The target, a bacterial DUF3791 domain-containing protein: MDKKILEFITFTIGSIANSVHKSPSEIYKILKQTNIIDGYLVPAYDVLHTFSRQYLVNDIIEFLEEKGVKLC

The starting binder, a nanobody (VHH): QVQLVESGGGLVQAGGSLRLSCVVSGSISSNNIMGWYRQAPGKQRELVAAIIRRGTIVYVDSVKGRFTISKDNAKKTVYLQMNSLKPEDTADYFCNLLELGPRPLTVWGQGTQVTVSS

The two are predicted to dock like this:
């Protein structure tokens, strides 16, 4: 995996964890199980890394809700 | 199989306009990202514009205010309206489709050349 993409994934997990007051480990498991890491963050890196932190977090929270998962 | 066919490239004077089209053939899921990239000679391919989930649109800073991306879902077509063209916009322009899902699929078109003369 590209180092920049790995850094982006780590940044994204931490940003969500802070926003919803859950551990990074719990966020990682949720994003992995819902295929957001492998099916969204990795393949769409070119687009997604241009987002602000807050916009990225909100986009992923909404994507999770579309998949039936609520973080809050 | 999914294929992307670009059209609308050509030679245009600086300050002019072009409209690129990208037609998607084959079956695609509704959960996708479509966009335009460009590659100038000797440079890496770079994102120009994309339409992502829920219709959010992204532009690279150098084209904001000059380029407009849109799509027509019924025609399975993505457009790039390029106005106020500059010589630095000269490149091969590629349509890109990313299908999201358990096995994401990335598809590229063959490209259409845009040449902006001074």
């Amino acid at each position: 995996m590209d180092k920049k993409i790995l850094e982006f994934i780590t940044f994204t997990i931490g940003s969500i964890a802070n926003s919803v007051h859950k551990s990074p480990s719990e966020i990682y498991k949720i994003l992995k199980q819902t295929n957001i890491i492998d099916g969204y963050l990795v393949p769409a890196y070119d687009v997604l890394h241009t987002f602000s932190r807050q916009y990225l977090v909100n986009d992923i929270i909404e994507f999770l809700e579309e998949k039936g998962v609520k973080l809050c | 199989q999914v294929q992307l066919v670009e059209s609308g490239g050509g030679l245009v004077q600086a300050g002019g306009s072009l409209r690129l089209s990208c037609v998607v053939s084959g079956s695609i899921s509704s959960n996708n990202i479509m966009g335009w990239y460009r590659q100038a000679p000797g440079k890496q391919r770079e994102l120009v514009a994309a339409i992502i989930r829920r219709g959010t649109i992204v532009y690279v800073d150098s084209v904001k205010g000059r380029f407009t991306i849109s799509k027509d879902n019924a025609k399975k077509t993505v457009y790039l309206q390029m106005n106020s063209l500059k010589p630095e916009d000269t490149a091969d322009y590629f349509c890109n489709l990313l299908e999201l899902g358990p096995r994401p699929l990335t598809v590229w078109g063959q490209g259409t050349q845009v040449t902006v003369s001074s």

Residues are numbered sequentially along each chain, not by an antibody scheme. Nothing was tested at the bench: all structures and effects on binding were computed.

The site was mostly helical. It combined the target's aromatic Y40, F51, Y55 and F63, its acidic D46, D59, E62 and E66, and a stretch from N35 to V47. The binder's CDR2 met the aromatics and the last three acids, CDR3 lay along N35 to A44, and framework Y37 and L47 touched target D46 and V47. Each round edited the template, meaning the best binder so far.

## Round 1: T56K

In CDR2, T56 lay against target Y55 and hydrogen-bonded to it. Carrying T56K, the nanobody was predicted to bind more strongly than the template. K56 traded Y55 for salt bridges to target D59 and E62, while binder Y37 lost its hydrogen bond to target D46. A long, positive side chain probably suited this acidic helix. The edit was kept.

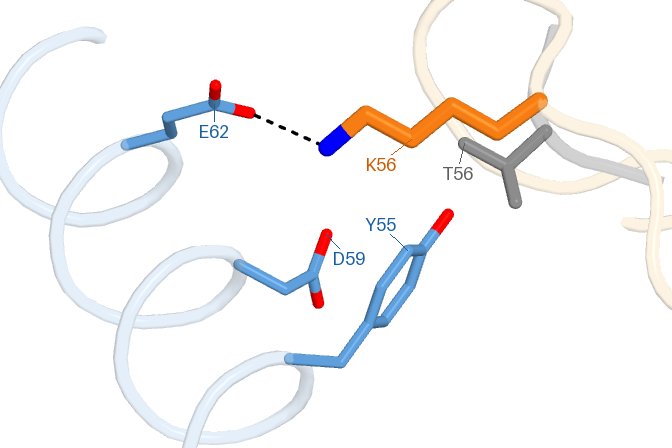
T56K with target Y55, D59 and E62; in close-ups the old side chain is gray, the new one orange and target residues blue. These views use one predicted model apiece and draw its polar contacts as dashes; a bond that most other predictions lack is treated as absent in the text.

## Round 2: P104R

P104, in CDR3, rested on target G39 and P43. Placed in the template, P104R seemed unfavorable to predicted binding. Arginine instead touched target D38 and hydrogen-bonded to its backbone, and binder G101 lost its backbone bond to target N35. Giving up the close fit at P43 may have cost more than D38 offered. Proline stayed.

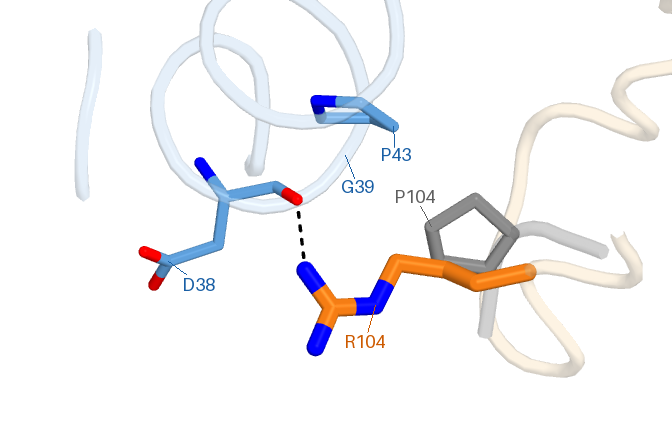
P104R with target D38, G39 and P43.

## Round 3: I52F and L100S

I52 in CDR2 touched target F51, and L100 in CDR3 touched target Y40. Under the I52F and L100S variant, the modelled interaction was heavily disfavored. F52 reached target Y40, L48, F51 and D59, while S100 met target F63 in place of Y40. Binder K56 lost its salt bridges, and binder A50 left target V47. The ring may have crowded its neighbors, or serine may have offered too little hydrophobic surface; the pair could not be separated. Neither was kept.

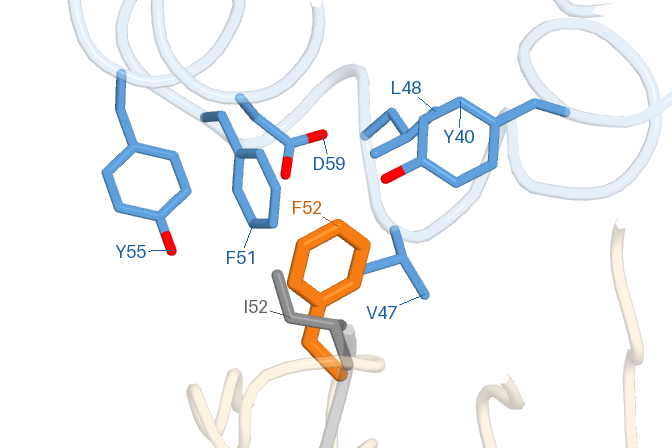
I52F with target Y40, V47, L48, F51, Y55 and D59.

## Round 4: R54K

R54, in CDR2, formed salt bridges with target E62 and E66. With R54K, the binder was expected to perform much like the template. Lysine held only E66, which suggested that the E62 bridge was dispensable. The template stood.

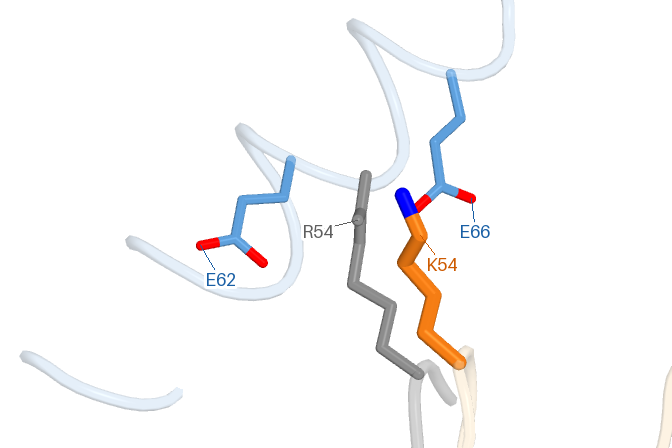
R54K with target E62 and E66.

## Round 5: P102Y

P102, in CDR3, only grazed target N35. P102Y appeared inconsequential for computed binding. Tyrosine also just brushed N35, so its ring apparently found no surface to use. It was not adopted.

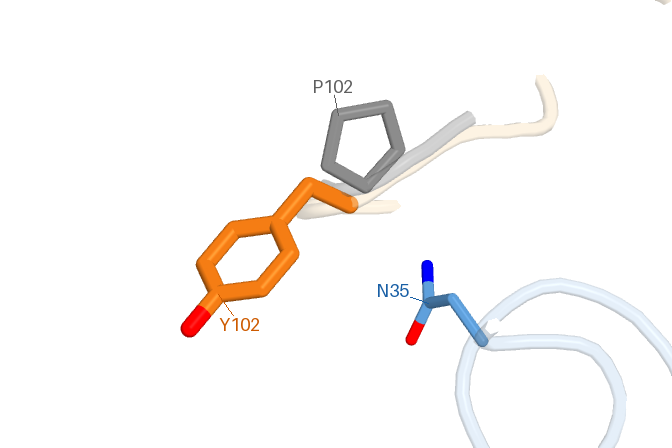
P102Y beside target N35.

## Round 6: L100I and T106S

Both edits fell in CDR3, where L100 leaned on target Y40 and T106 made no lasting contact. With L100I and T106S together, the predicted interaction was favored. I100 touched both Y40 and F63 of the target, and binder G101 gained a backbone-to-backbone hydrogen bond with target G39. S106 stayed clear. Isoleucine's branching may have fitted the aromatics well, but neither edit was tested alone. Both went forward.

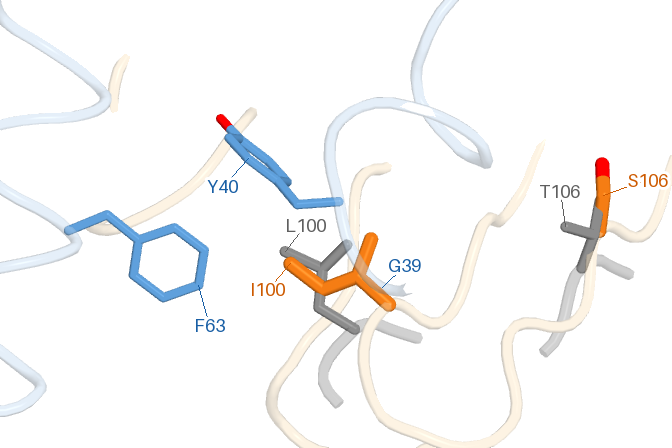
L100I and T106S with target G39, Y40 and F63.

## Round 7: R53Y and I100L

R53, in CDR2, lay against target Y40 and F63, hydrogen-bonded to Y40 and the D59 backbone, and formed salt bridges with D59 and E66. Binder I100 shared the same aromatics. Carrying R53Y and I100L, the design was predicted to be a far weaker binder. Y53 retained only F63, L100 only Y40, and the bond from binder G101 to target G39 disappeared. Binder R54 picked up target D59, evidently without compensating. Losing arginine's network was the likelier cause, though the edits came together. Both were dropped.

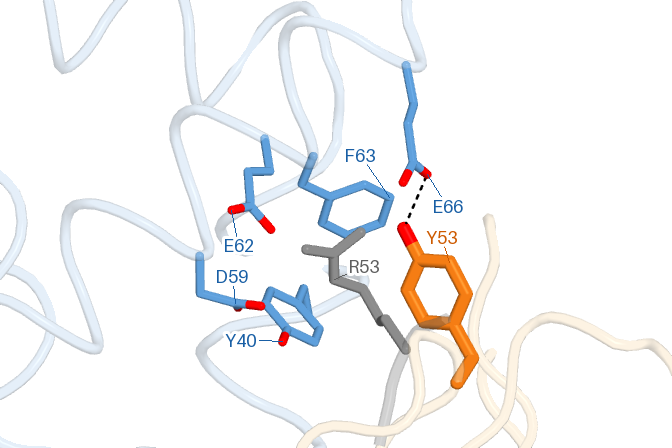
R53Y with target Y40, D59, E62, F63 and E66.

## Round 8: I52A

The template's I52 still sat against target F51. In the model, I52A seemed favorable to binding. Alanine only skimmed target V47 and F51, but binder K56 settled against target F51 and Y55, and binder Y37 regained its bond to target D46. K56's bridge to target E62 and binder R53's hydrogen bond to target Y40 were lost. Removing bulk plausibly let the neighbors seat better. I52A joined the template.

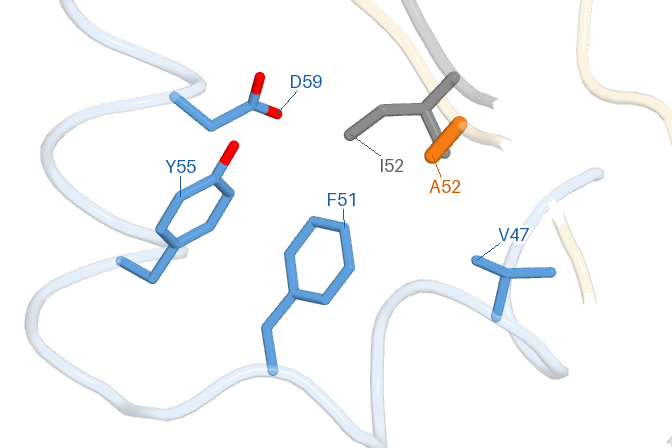
I52A with target V47, F51, Y55 and D59.

## Round 9: R53D

R53 still spanned target Y40, F63, D59 and E66. Under R53D, the computed interaction was strongly disfavored. Aspartate held no stable contact, and binder R54 shifted from target E62 toward D59 and F63. A short, negative side chain presumably could neither cover the rings nor pair with the acids. This single edit isolated the importance of R53, which was retained.

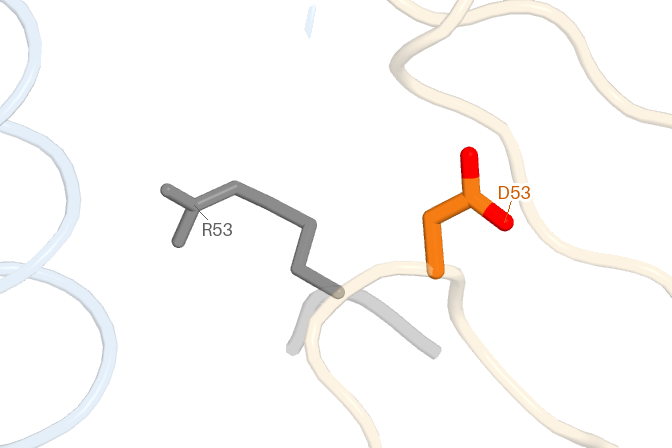
R53D, with the old binder laid onto the new pose and no target residue near enough to draw.

## Round 10: R54K

In the updated template, R54 again bridged target E62 and E66. Carrying R54K, the binder was predicted to be about as strong as before. Lysine once more kept E66 alone, and that seemed sufficient. Arginine remained.

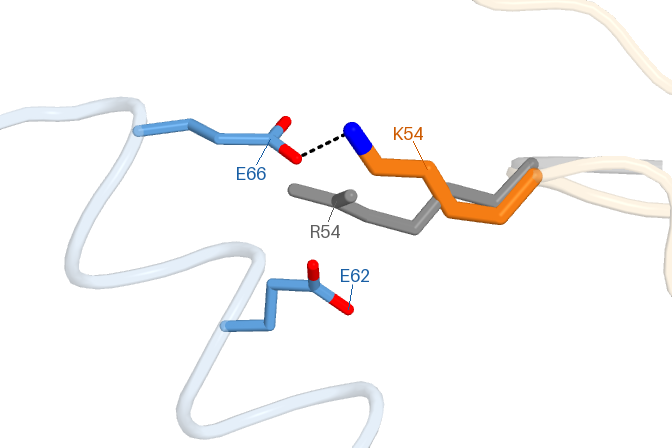
R54K with target E62 and E66.

## Round 11: K56T

K56 now lay along target F51 and Y55. Reverting it with K56T appeared unfavorable to modelled binding. Threonine recovered the hydrogen bond to Y55 but did not reach F51. Lysine's advantage therefore probably came from its long aliphatic stem as well as its charge. K56 stayed.

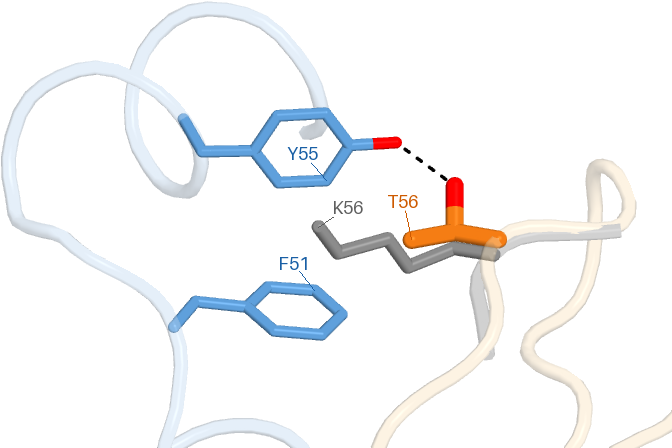
K56T with target F51 and Y55.

## Round 12: P102D

P102 remained in glancing contact with target N35. Under P102D, the predicted interaction was essentially unaffected. The new residue hydrogen-bonded to N35 through its backbone, but its side chain apparently added little at this edge of the site. The edit was set aside.

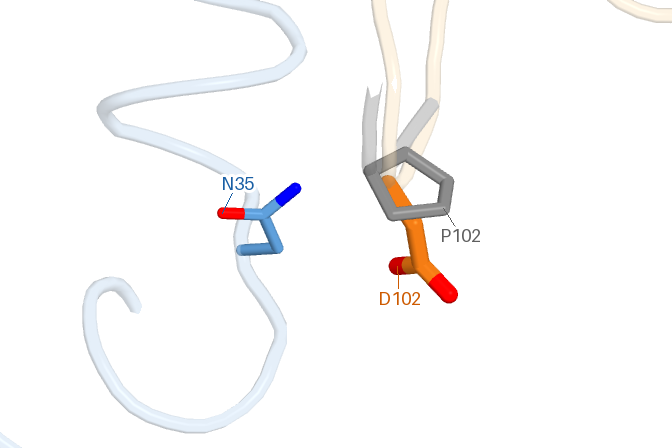
P102D beside target N35.

## Round 13: R54K and L105R

R54 paired with target E62 and E66, while L105 in CDR3 had no persistent partner. Carrying R54K and L105R, the binder was expected to be comparable to the template. K54 reached both glutamates this time, and R105 stayed off the target. The interface chemistry had hardly changed, and neither edit was kept.

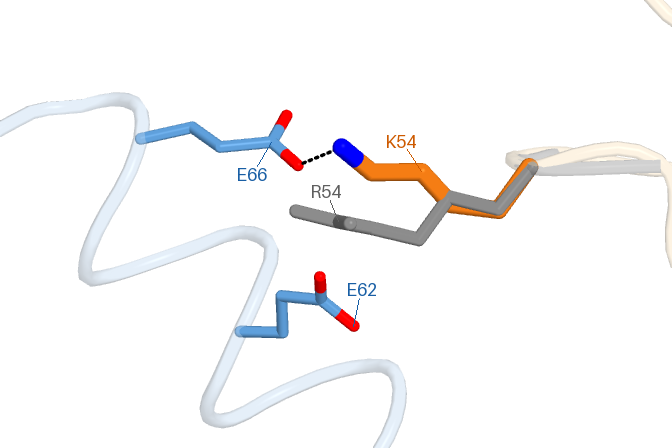
R54K with target E62 and E66.

## Round 14: N32H

N32, in CDR1, had no regular contact with the target. N32H seemed to matter little for predicted binding. Histidine found no partner either, although binder N31 came to touch target F63. The position probably lay outside the working interface, and the template was unchanged.

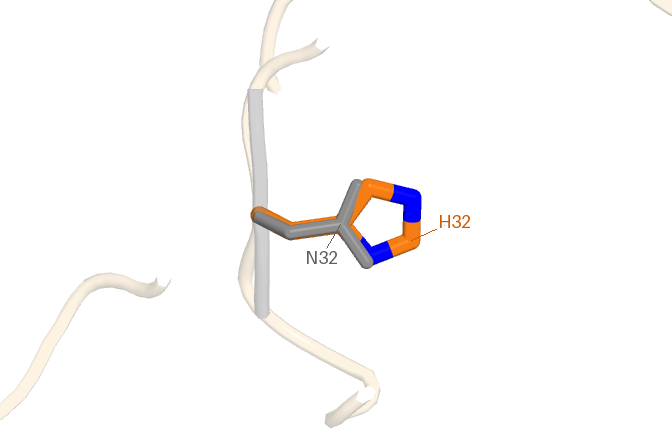
N32H, with no target residue near enough to draw.

## Round 15: R54K and I100L

R54 bridged target E62 and E66, and I100 contacted target Y40 and F63. With R54K and I100L, the modelled interaction stayed about level. K54 kept only E66, L100 kept only Y40, and binder G101 lost its bond to target G39. Leucine thus seemed tolerable, which pointed to R53Y as the main problem in round 7 and left the source of round 6's gain uncertain. Neither edit was adopted.

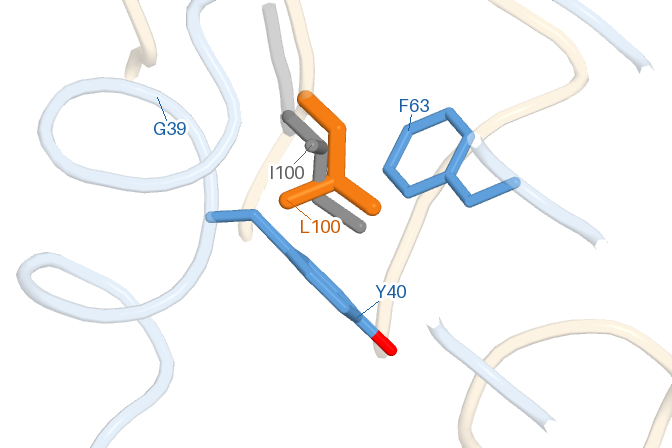
I100L with target G39, Y40 and F63.

## Round 16: L98M and P104T

In CDR3, L98 covered target P43 and A44, and P104 touched P43. Carrying L98M and P104T, the binder was predicted to be much the same in strength. M98 kept leucine's contacts, while T104 touched target G39 and P43 and hydrogen-bonded to the G39 backbone. Binder I33, A52 and P102 gained contacts, but binder Y37 and G101 lost their hydrogen bonds. Gains and losses may have cancelled, and the template stood.

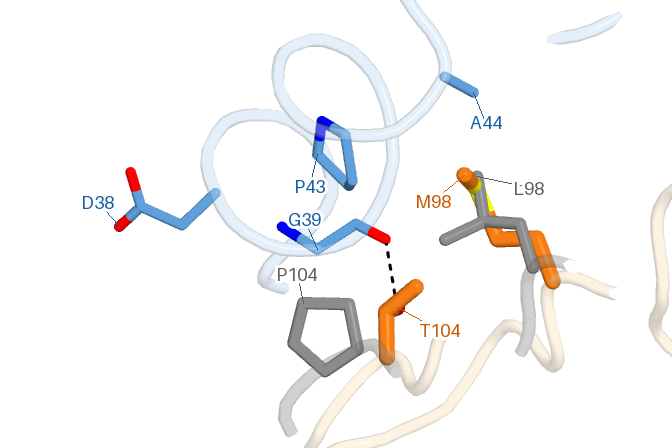
L98M and P104T with target D38, G39, P43 and A44.

## The final design

The best design came from round 8 and carried I52A, T56K, L100I and T106S. Its predicted binding was far better than the start's, with a confidently modelled interface.

Its sequence: QVQLVESGGGLVQAGGSLRLSCVVSGSISSNNIMGWYRQAPGKQRELVAAIARRGKIVYVDSVKGRFTISKDNAKKTVYLQMNSLKPEDTADYFCNLLEIGPRPLSVWGQGTQVTVSS

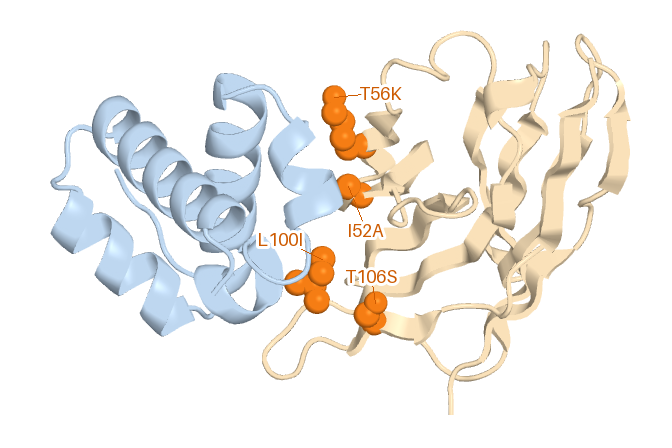
The whole final complex, with the target pale blue, the binder pale orange and side chains that differ from the start as orange spheres.

The predictions favored long, positive CDR2 side chains against this target's mix of aromatics and acids. Binder R53 mattered most clearly, covering target Y40 and F63 while pairing with D59 and E66. Position 54 accepted arginine or lysine facing target E66. Position 56 preferred lysine to threonine beside target F51 and Y55, and position 52 did best with a small alanine.

In CDR3, the models supported hydrophobic side chains at 98, over target P43 and A44, and at 100, against target Y40. A compact residue at 104 suited target P43, and the backbone of binder G101 bonded to target N35 and G39. Binder Y37, L47, A50 and V58, never edited, completed the interface at target D46, V47 and F51. The changes tried at binder positions 32, 102 and 105 offered little.

The predictions argued against an acid at 53, arginine at 104 and a return to threonine at 56. On evidence from paired edits, they also discouraged tyrosine at 53, and phenylalanine at 52 combined with serine at 100.